Student: The target is a UPF0033 domain-containing protein from Gammaproteobacteria: MDDEMVETARVIDALGLVCPEPVMMLHAEIRKTPAGGLVRLLATDPSAQRDVASFCRFLNHELLETHEGDDRFEFVIRKAMA

The starting antibody Fv, numbered sequentially along each chain, is: VH: EVQLQESGPSLVKPSQTLSLTCSVTGDSITSSFLSWIRKFPGNKLEYMGYIFFTGSTYYHPSLKSRISITRDTSKNQYYLQLNSVTTEDTATYYCAREFLEYWGQGTSVTVSS VL: DIVLTQSPATLSVTPGDSVSLSCRASQSVGSDLHWYQQKSHESPRLLIKYASELESGIPSRFSGSGSGTDFTLSINSVETEDFGMYFCQQDYNNNWTFGGGTKLEIK

The predicted pose of the binder on its target:
């Protein structure tokens, strides 16, 4: 993973939102992202881990990173090439 | 080509439950989400809510106590249920796929005694 | 809710005129503002997405501009088939809303 690409990726702030709002925001942002592009999602709802994994599986996006911090989760997703 | 068609009763009495079906042809619903929208007399559009392809739902706060959106993937159908209707729920109801790119034809529902 | 205020409520024109329709948001929606046309007894049809991107199959006489809170739909040389209602819609957050609409009618 190119750390510079991750740091410049669009960040989706879904802190405080509950299922399915964080994953819907992810879906909306992915729609605006070029194929192969990266998106970062910040969430506090623990359900986001399950929802993001399901989202990536169903739409063939890559879930590259999942980080569980003290007060939040961060996900890095790559949009499918095709 | 993806097509959506709403169906259900055109007349419902106050305090009853309004139940509508959105039938989808031309694609499977397993990997998409679907919204319900209604248009009141006077051309005001109101977004009601959606069901995501994971099965999770979002409802507009003003409707949250009375609305249910469900689906049956084996029938390729979505459903709207609105409880305890009043005359203020008289509207044309639409289903629309994804980010509202594809809309059904709409079904007119009158709530009247 | 983010309130979308459309003006004018009614716009009366002769075919061949060029017009602009306004949509103003109560807070910034970035470019997450979309335009729909609805003719009598039809469902809404997406015209412009993301403020300025013309939807496939929509005539090039339609264009959109703006960002943040102020958006414009322009129709260059209105045709008879263009009369009807026009709505803006925002999907900036999960609480999507529509504007009140502008009726484009023949003068």
């Amino acid at each position: 993973m190119d750390d510079e690409m991750v740091e410049t990726a669009r960040v989706i702030d879904a802190l405080g939102l509950v299922c399915p709002e964080p994953v819907m925001m992810l879906h909306a942002e992915i729609r605006k992202t070029p194929a192969g592009g990266l998106v970062r999602l910040l969430a506090t709802d623990p359900s986001a881990q399950r929802d993001v994994a399901s989202f990536c599986r169903f739409l063939n996006h890559e879930l590259l990173e999942t980080h569980e911090g003290d007060d939040r989760f961060e996900f890095v997703i790559r949009k499918a090439m095709a | 080509e993806v097509q959506l068609q709403e169906s259900g009763p055109s007349l419902v009495k106050p305090s009853q439950t309004l139940s509508l079906t959105c039938s989808v042809t031309g694609d499977s619903i397993t990997s998409s989400f679907l919204s319900w929208i209604r248009k009141f007399p006077g051309n005001k559009l109101e977004y009601m809510g959606y069901i995501f392809f994971t099965g999770s739902t979002y409802y507009h706060p003003s409707l949250k106590s009375r609305i249910s959106i469900t689906r049956d993937t084996s029938k390729n159908q979505y459903y709207l249920q609105l409880n305890s209707v009043t005359t203020e729920d008289t509207a044309t109801y639409y289903c629309a796929r994804e980010f509202l790119e594809y809309w059904g034809q709409g079904t007119s529902v009158t709530v009247s005694s | 809710d983010i309130v979308l205020t459309q003006s004018p409520a009614t716009l009366s024109v002769t075919p061949g005129d060029s017009v602009s329709l306004s949509c103003r948001a109560s807070q910034s929606v970035g470019s997450d503002l979309h335009w729909y046309q609805q003719k009598s007894h039809e469902s809404p049809r997406l015209l412009i997405k993301y403020a300025s991107e013309l939807e496939s199959g929509i005539p090039s006489r339609f264009s959109g501009s703006g960002s943040g809170t102020d958006f414009t739909l322009s129709i260059n040389s209105v045709e008879t088939e263009d009369f009807g209602m026009y709505f803006c819609q925002q999907d900036y957050n999960n609480n999507w809303t529509f504007g009140g609409g502008t009726k484009l009618e023949i003068k």

Tutor: All structures and binding effects here are computed, not measured.

Student: Is the mutant with heavy Glu98→Val and Phe99→Leu worth pursuing for binding?

Tutor: No, it is predicted to bind far worse. In the parent's CDR-H3, Glu98 hydrogen-bonds to target His27, and Phe99 lies against the helical target residues Met24, His27, Ala28 and Arg31. The mutant has no reliable pose, so neither change can be singled out.

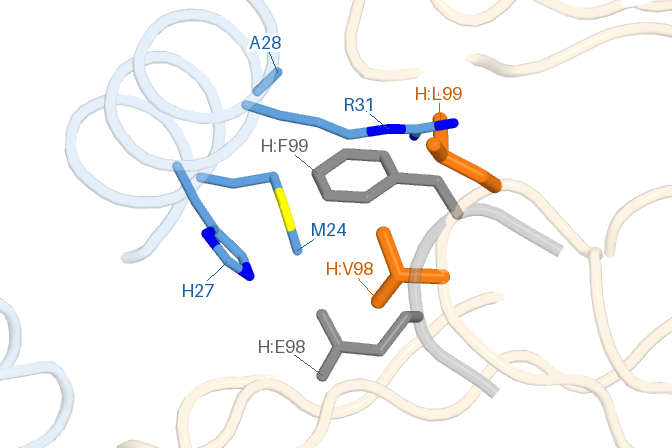
Heavy Glu98→Val and Phe99→Leu overlaid on the parent's pose near Met24, His27, Ala28 and Arg31, with old side chains gray, new ones orange and target residues blue. Only one of the repeated predictions is pictured each time, with dashes for its possible hydrogen bonds; the description keeps to bonds found in a majority of the models.

Student: Do heavy Phe99→Leu and light Tyr50→Asp raise, lower or preserve binding?

Tutor: They roughly preserve predicted binding, so the parent stays. Leu99 loses target Met24, but its backbone hydrogen-bonds to target Arg31. In CDR-L2, Asp50 gives up tyrosine's hydrogen bond to Arg31, while light His34 forms one. Leucine is tolerated here, which suggests the previous loss involves Val98 or that pairing.

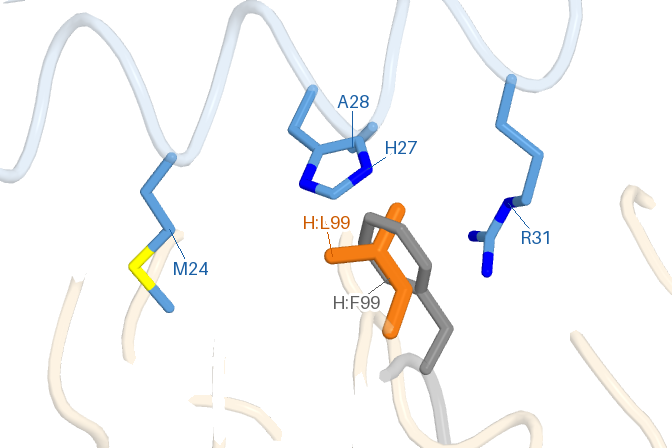
Heavy Phe99→Leu beside target Met24, His27, Ala28 and Arg31.

Student: Do heavy Ser56→Leu and light Asp32→Gln hurt or help?

Tutor: They hurt predicted binding badly, leaving no credible pose. In the parent, Ser56 in CDR-H2 touches target Pro20, and Asp32 in CDR-L1 forms a salt bridge with target Lys32. Leucine may crowd the proline's loop, and glutamine lacks the charge for that bridge. Either could matter.

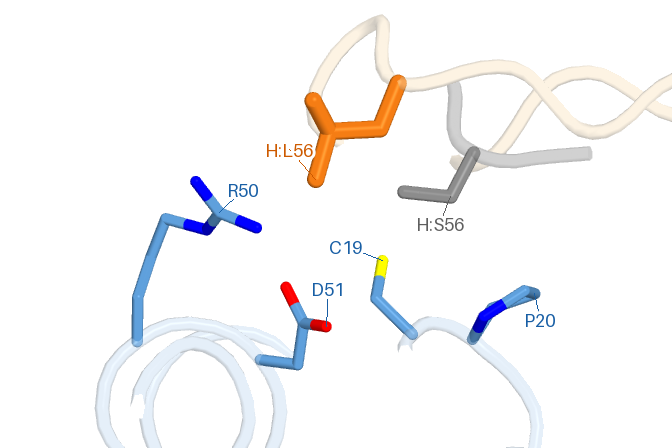
Heavy Ser56→Leu near target Cys19, Pro20, Arg50 and Asp51.

Student: Do heavy Phe33→Ile and light Tyr50→Asp improve recognition of the target?

Tutor: No, modelled recognition is about the same, and neither is kept. Ile33 in CDR-H1 meets target Met24 and His27 just as phenylalanine does, so a nonpolar side chain may suffice. Light Asp50 replaces the hydrogen bond to target Arg31 with a salt bridge.

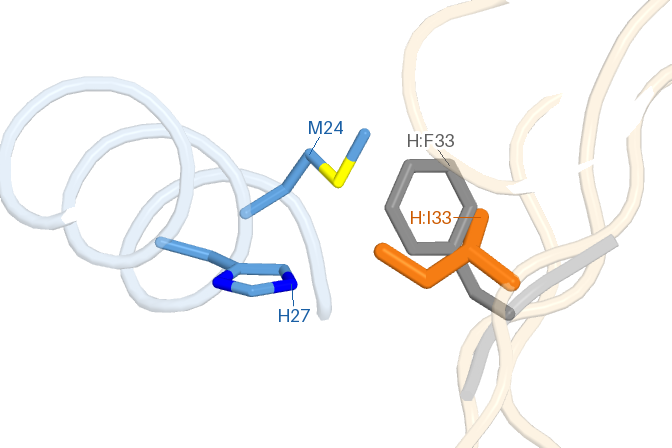
Heavy Phe33→Ile against target Met24 and His27.

Student: Is heavy Tyr58→Phe with Glu101→Pro worth pursuing?

Tutor: No, computed binding is far worse, and the pose is uncertain. The parent's Tyr58 in CDR-H2 rests against target Glu21, and its Glu101 in CDR-H3 forms a salt bridge with target Arg31. Phenylalanine drops a hydroxyl, while proline removes a charge and may distort the loop. Their effects cannot be separated.

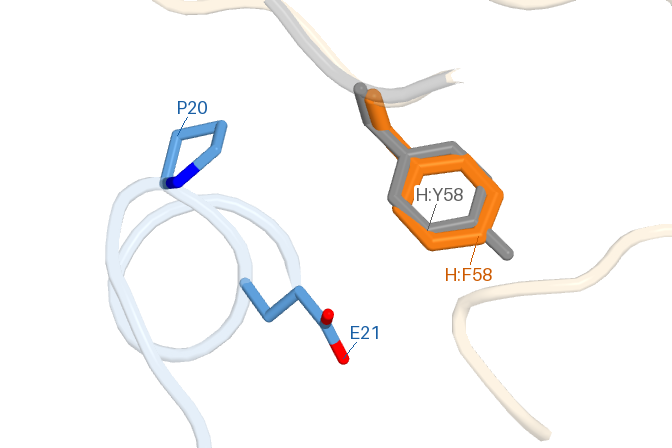
Heavy Tyr58→Phe overlaid on the parent's pose near target Pro20 and Glu21.

Student: What do heavy Tyr58→Trp and Phe99→Trp do to binding?

Tutor: They raise predicted binding, and this mutant becomes the parent. Trp58 still lies against target Glu21 and adds a hydrogen bond to it, which the indole NH can donate. Trp99 meets the same target residues as phenylalanine, Met24, His27, Ala28 and Arg31, perhaps covering them more fully. The credit belongs to the pair.

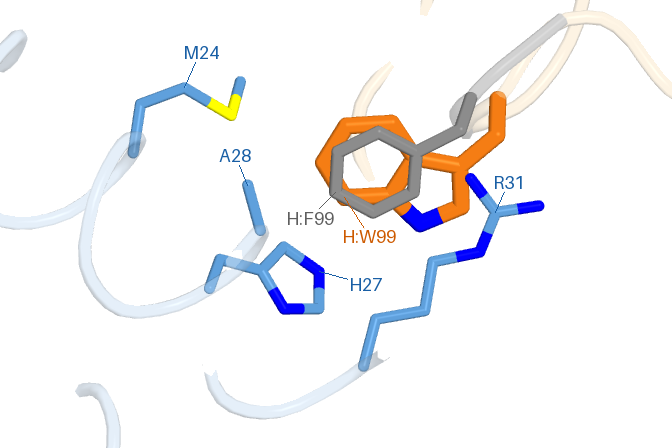
Heavy Phe99→Trp against target Met24, His27, Ala28 and Arg31.

Student: Does heavy Trp58→Arg help or hurt?

Tutor: It hurts modelled binding, so tryptophan stays. Arginine trades the hydrogen bond to target Glu21 for a salt bridge, and light Asp91 gains a bridge to target Arg31. Charge pairing evidently isn't enough. A broad, rigid ring may suit this spot better than a flexible side chain that must shed water.

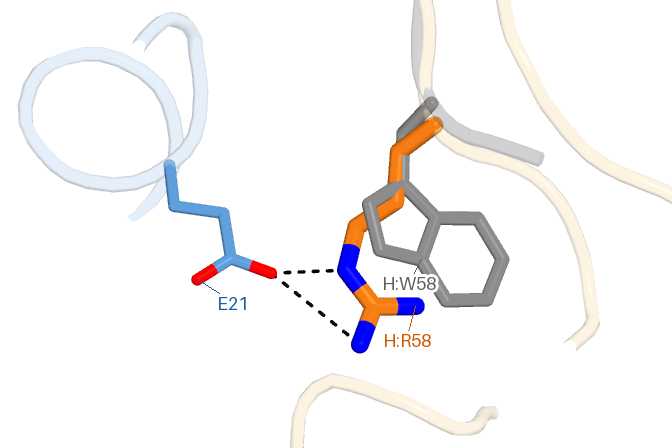
Heavy Trp58→Arg beside target Glu21.

Student: Do heavy Tyr50→Ser and light Tyr50→Phe confer better recognition?

Tutor: No, predicted recognition worsens. Heavy Tyr50 in CDR-H2 covers target Pro20 and Met24, whereas serine makes no lasting contact. Light Phe50 stays against target Arg31 and Lys32 but cannot hydrogen-bond to the arginine. Other contacts shift, with heavy Trp58 reaching Met24 as Trp99 leaves it. Lost nonpolar cover is a plausible cause, though not an isolated one.

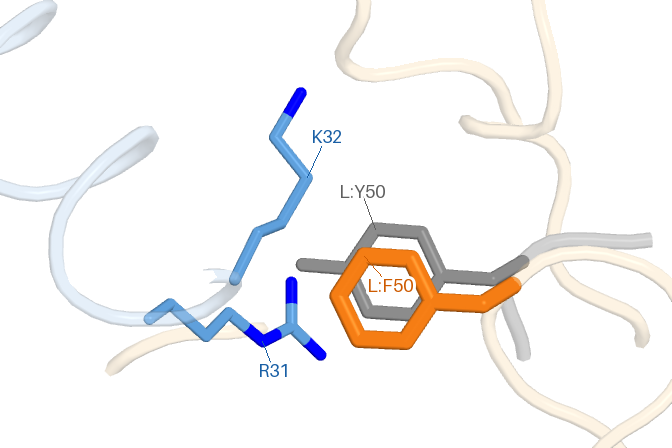
Light Tyr50→Phe beside target Arg31 and Lys32.

Student: Is heavy Phe53→Tyr with light Tyr50→Glu worth pursuing?

Tutor: No, it is expected to bind far worse. Tyr53 in CDR-H2 keeps phenylalanine's contacts with target Phe55, Phe58 and Leu59, and even adds a hydrogen bond to target His27. Light Glu50 loses target Arg31 but forms a salt bridge with target Lys32. Losing the arginine or bringing a hydroxyl to a greasy patch could outweigh the new bonds.

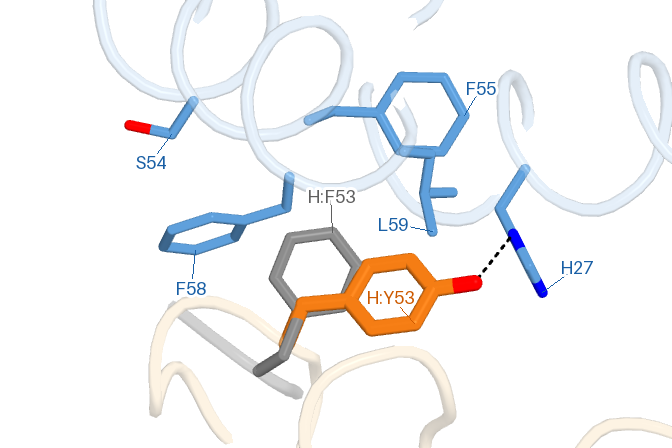
Heavy Phe53→Tyr among target His27, Ser54, Phe55, Phe58 and Leu59.

Student: Do heavy Tyr50→Phe and Phe52→Arg raise, lower or preserve binding?

Tutor: They lower predicted binding sharply, and no trustworthy pose emerges. In the parent's CDR-H2, Tyr50 covers target Pro20 and Met24, and Phe52 covers target Val23, Met24 and His27. A charge on this largely nonpolar surface is the likelier problem, but the missing hydroxyl may contribute.

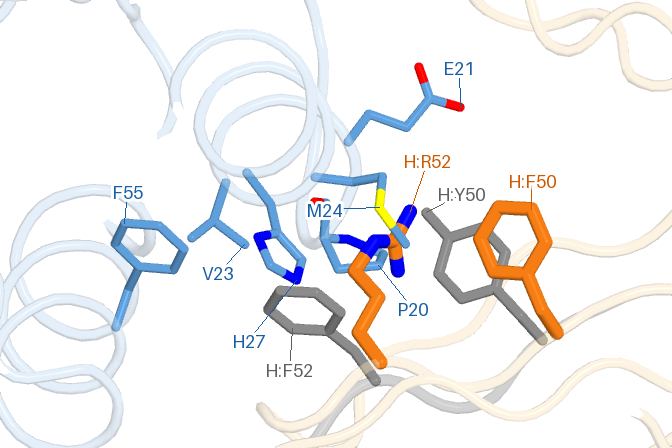
Heavy Phe52→Arg and Tyr50→Phe overlaid on the parent's pose near target Pro20, Val23, Met24 and His27.

Student: Do heavy Phe52→Val and Trp99→Glu hurt or help?

Tutor: They hurt computed binding greatly, again without a dependable pose. Both remove rings that sit against target Met24 and His27. Valine has less reach, and glutamate, though it could in principle pair with target Arg31, offers little nonpolar surface.

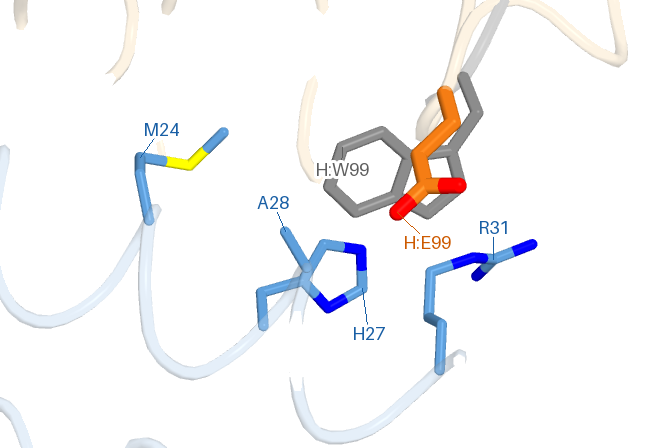
Heavy Trp99→Glu near target Met24, His27, Ala28 and Arg31.

Student: Do heavy Ser31→Thr and Ser56→Gly improve recognition?

Tutor: Yes, predicted recognition improves, and both pass into the new parent. Thr31 in CDR-H1, like serine, only grazes target Phe58 and Leu59. Gly56 has less contact with target Pro20 than serine does. The contacts don't explain the gain, though glycine might let CDR-H2 settle more comfortably.

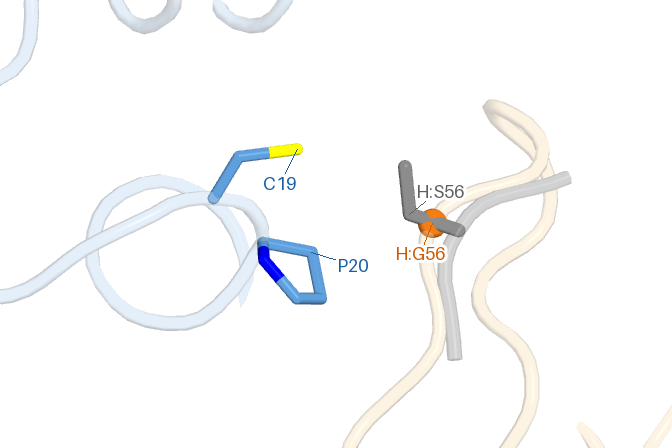
Heavy Ser56→Gly near target Cys19 and Pro20.

Student: Is heavy Phe53→Tyr worth pursuing on its own?

Tutor: No, its predicted binding is far worse. The ring still meets target Phe55, Phe58 and Leu59, so the contacts alone show no cause. I infer that the hydroxyl fits poorly by this hydrophobic patch, which could also account for the earlier loss with Tyr53.

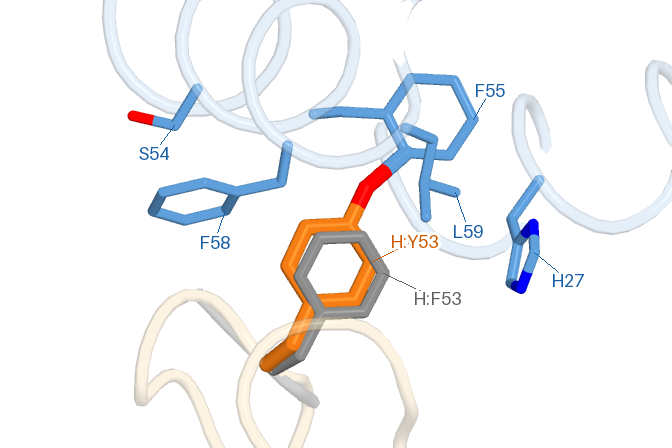
Heavy Phe53→Tyr beside target Phe55, Phe58 and Leu59.

Student: How do heavy Phe52→Leu and Phe53→Asn affect binding?

Tutor: They lower modelled binding steeply. Leu52 keeps target Val23 and Met24 and gains Pro20, but loses His27 and Phe55. The small, polar Asn53 merely brushes the patch that phenylalanine covers, and heavy Trp58 loses its contact with target Glu21. Removing both rings probably loosens the whole loop's fit.

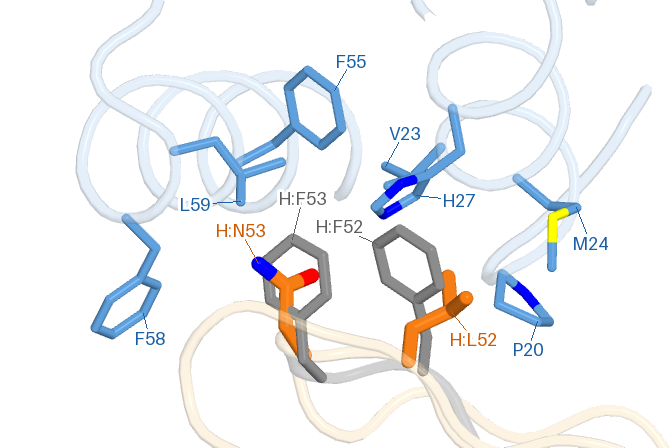
Heavy Phe52→Leu and Phe53→Asn near target Val23, Met24, His27, Phe55, Phe58 and Leu59.

Student: Do heavy Phe52→Glu and Thr57→Tyr help or hurt?

Tutor: They hurt predicted binding severely. Of phenylalanine's target partners, Val23, Met24, His27 and Phe55, Glu52 keeps only Met24. Tyr57 in CDR-H2 hardly reaches target Pro20, much like threonine. Heavy Trp58 and Trp99 also lose contacts. A carboxylate seems ill suited to this surface, although Tyr57 may share the blame.

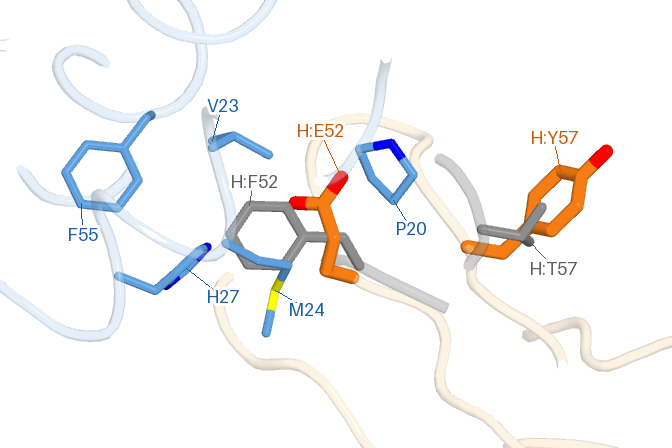
Heavy Phe52→Glu and Thr57→Tyr near target Pro20, Val23, Met24, His27 and Phe55.

Student: Does heavy Phe52→Tyr confer improved recognition?

Tutor: Yes, computed recognition improves, and the change is kept. Tyrosine retains target Val23, Met24 and His27, trades Phe55 for Pro20, and hydrogen-bonds to His27. Heavy Phe53 also gains contact with target Ser54. Position 52 apparently can hold a ring against the nonpolar surface while giving a hydroxyl a partner.

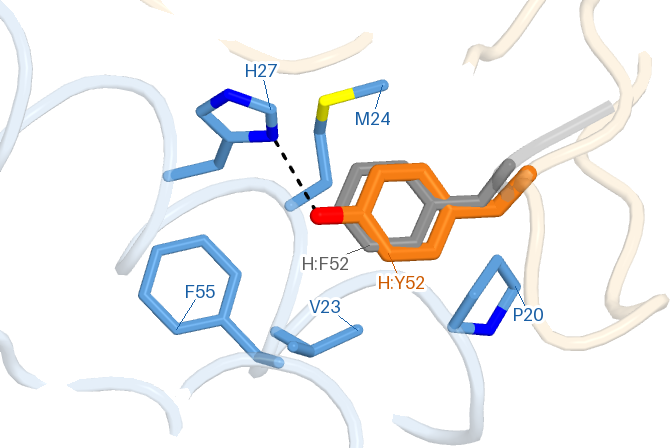
Heavy Phe52→Tyr among target Pro20, Val23, Met24, His27 and Phe55.

Student: Which design is best overall?

Tutor: This last mutant, carrying heavy Ser31→Thr, Phe52→Tyr, Ser56→Gly, Tyr58→Trp and Phe99→Trp. It has a confidently modelled interface and is predicted to bind far better than the start. Its sequence is: VH: EVQLQESGPSLVKPSQTLSLTCSVTGDSITTSFLSWIRKFPGNKLEYMGYIYFTGGTWYHPSLKSRISITRDTSKNQYYLQLNSVTTEDTATYYCAREWLEYWGQGTSVTVSS VL: DIVLTQSPATLSVTPGDSVSLSCRASQSVGSDLHWYQQKSHESPRLLIKYASELESGIPSRFSGSGSGTDFTLSINSVETEDFGMYFCQQDYNNNWTFGGGTKLEIK

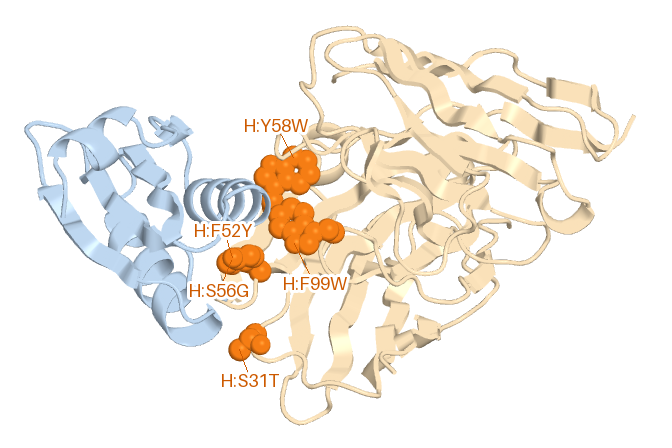
The final complex, with the target pale blue, the binder pale orange and side chains that differ from the start as orange spheres.

Student: What does this target want from a binder?

Tutor: The predictions favor aromatic cover of its helical face, mostly from the heavy chain. Target Met24 and His27 are central, met by heavy Tyr52, Trp99 and a nonpolar residue at 33, while heavy Tyr50 spans target Pro20 and Met24. Heavy 53 favors phenylalanine against target Phe55, Phe58 and Leu59, and heavy 58 favors tryptophan over arginine beside target Glu21. Heavy Gly56 and Thr31 are favored as a pair.

The light chain supplies polar partners: Asp32 for target Lys32, Tyr50 for target Arg31, and Asn94 for target Glu21. Light 50 also tolerates aspartate in the combinations tried.

The predictions argue against a hydroxyl at heavy 53. Less firmly, since these changes come in pairs, they disfavor smaller or charged residues at heavy 52, serine at heavy 50, bulk at heavy 56 and glutamate at heavy 99. Disturbing heavy Glu98, heavy Glu101 or light Asp32 also looks risky. An added hydrogen bond or salt bridge seems most useful when the ring packing around it stays intact.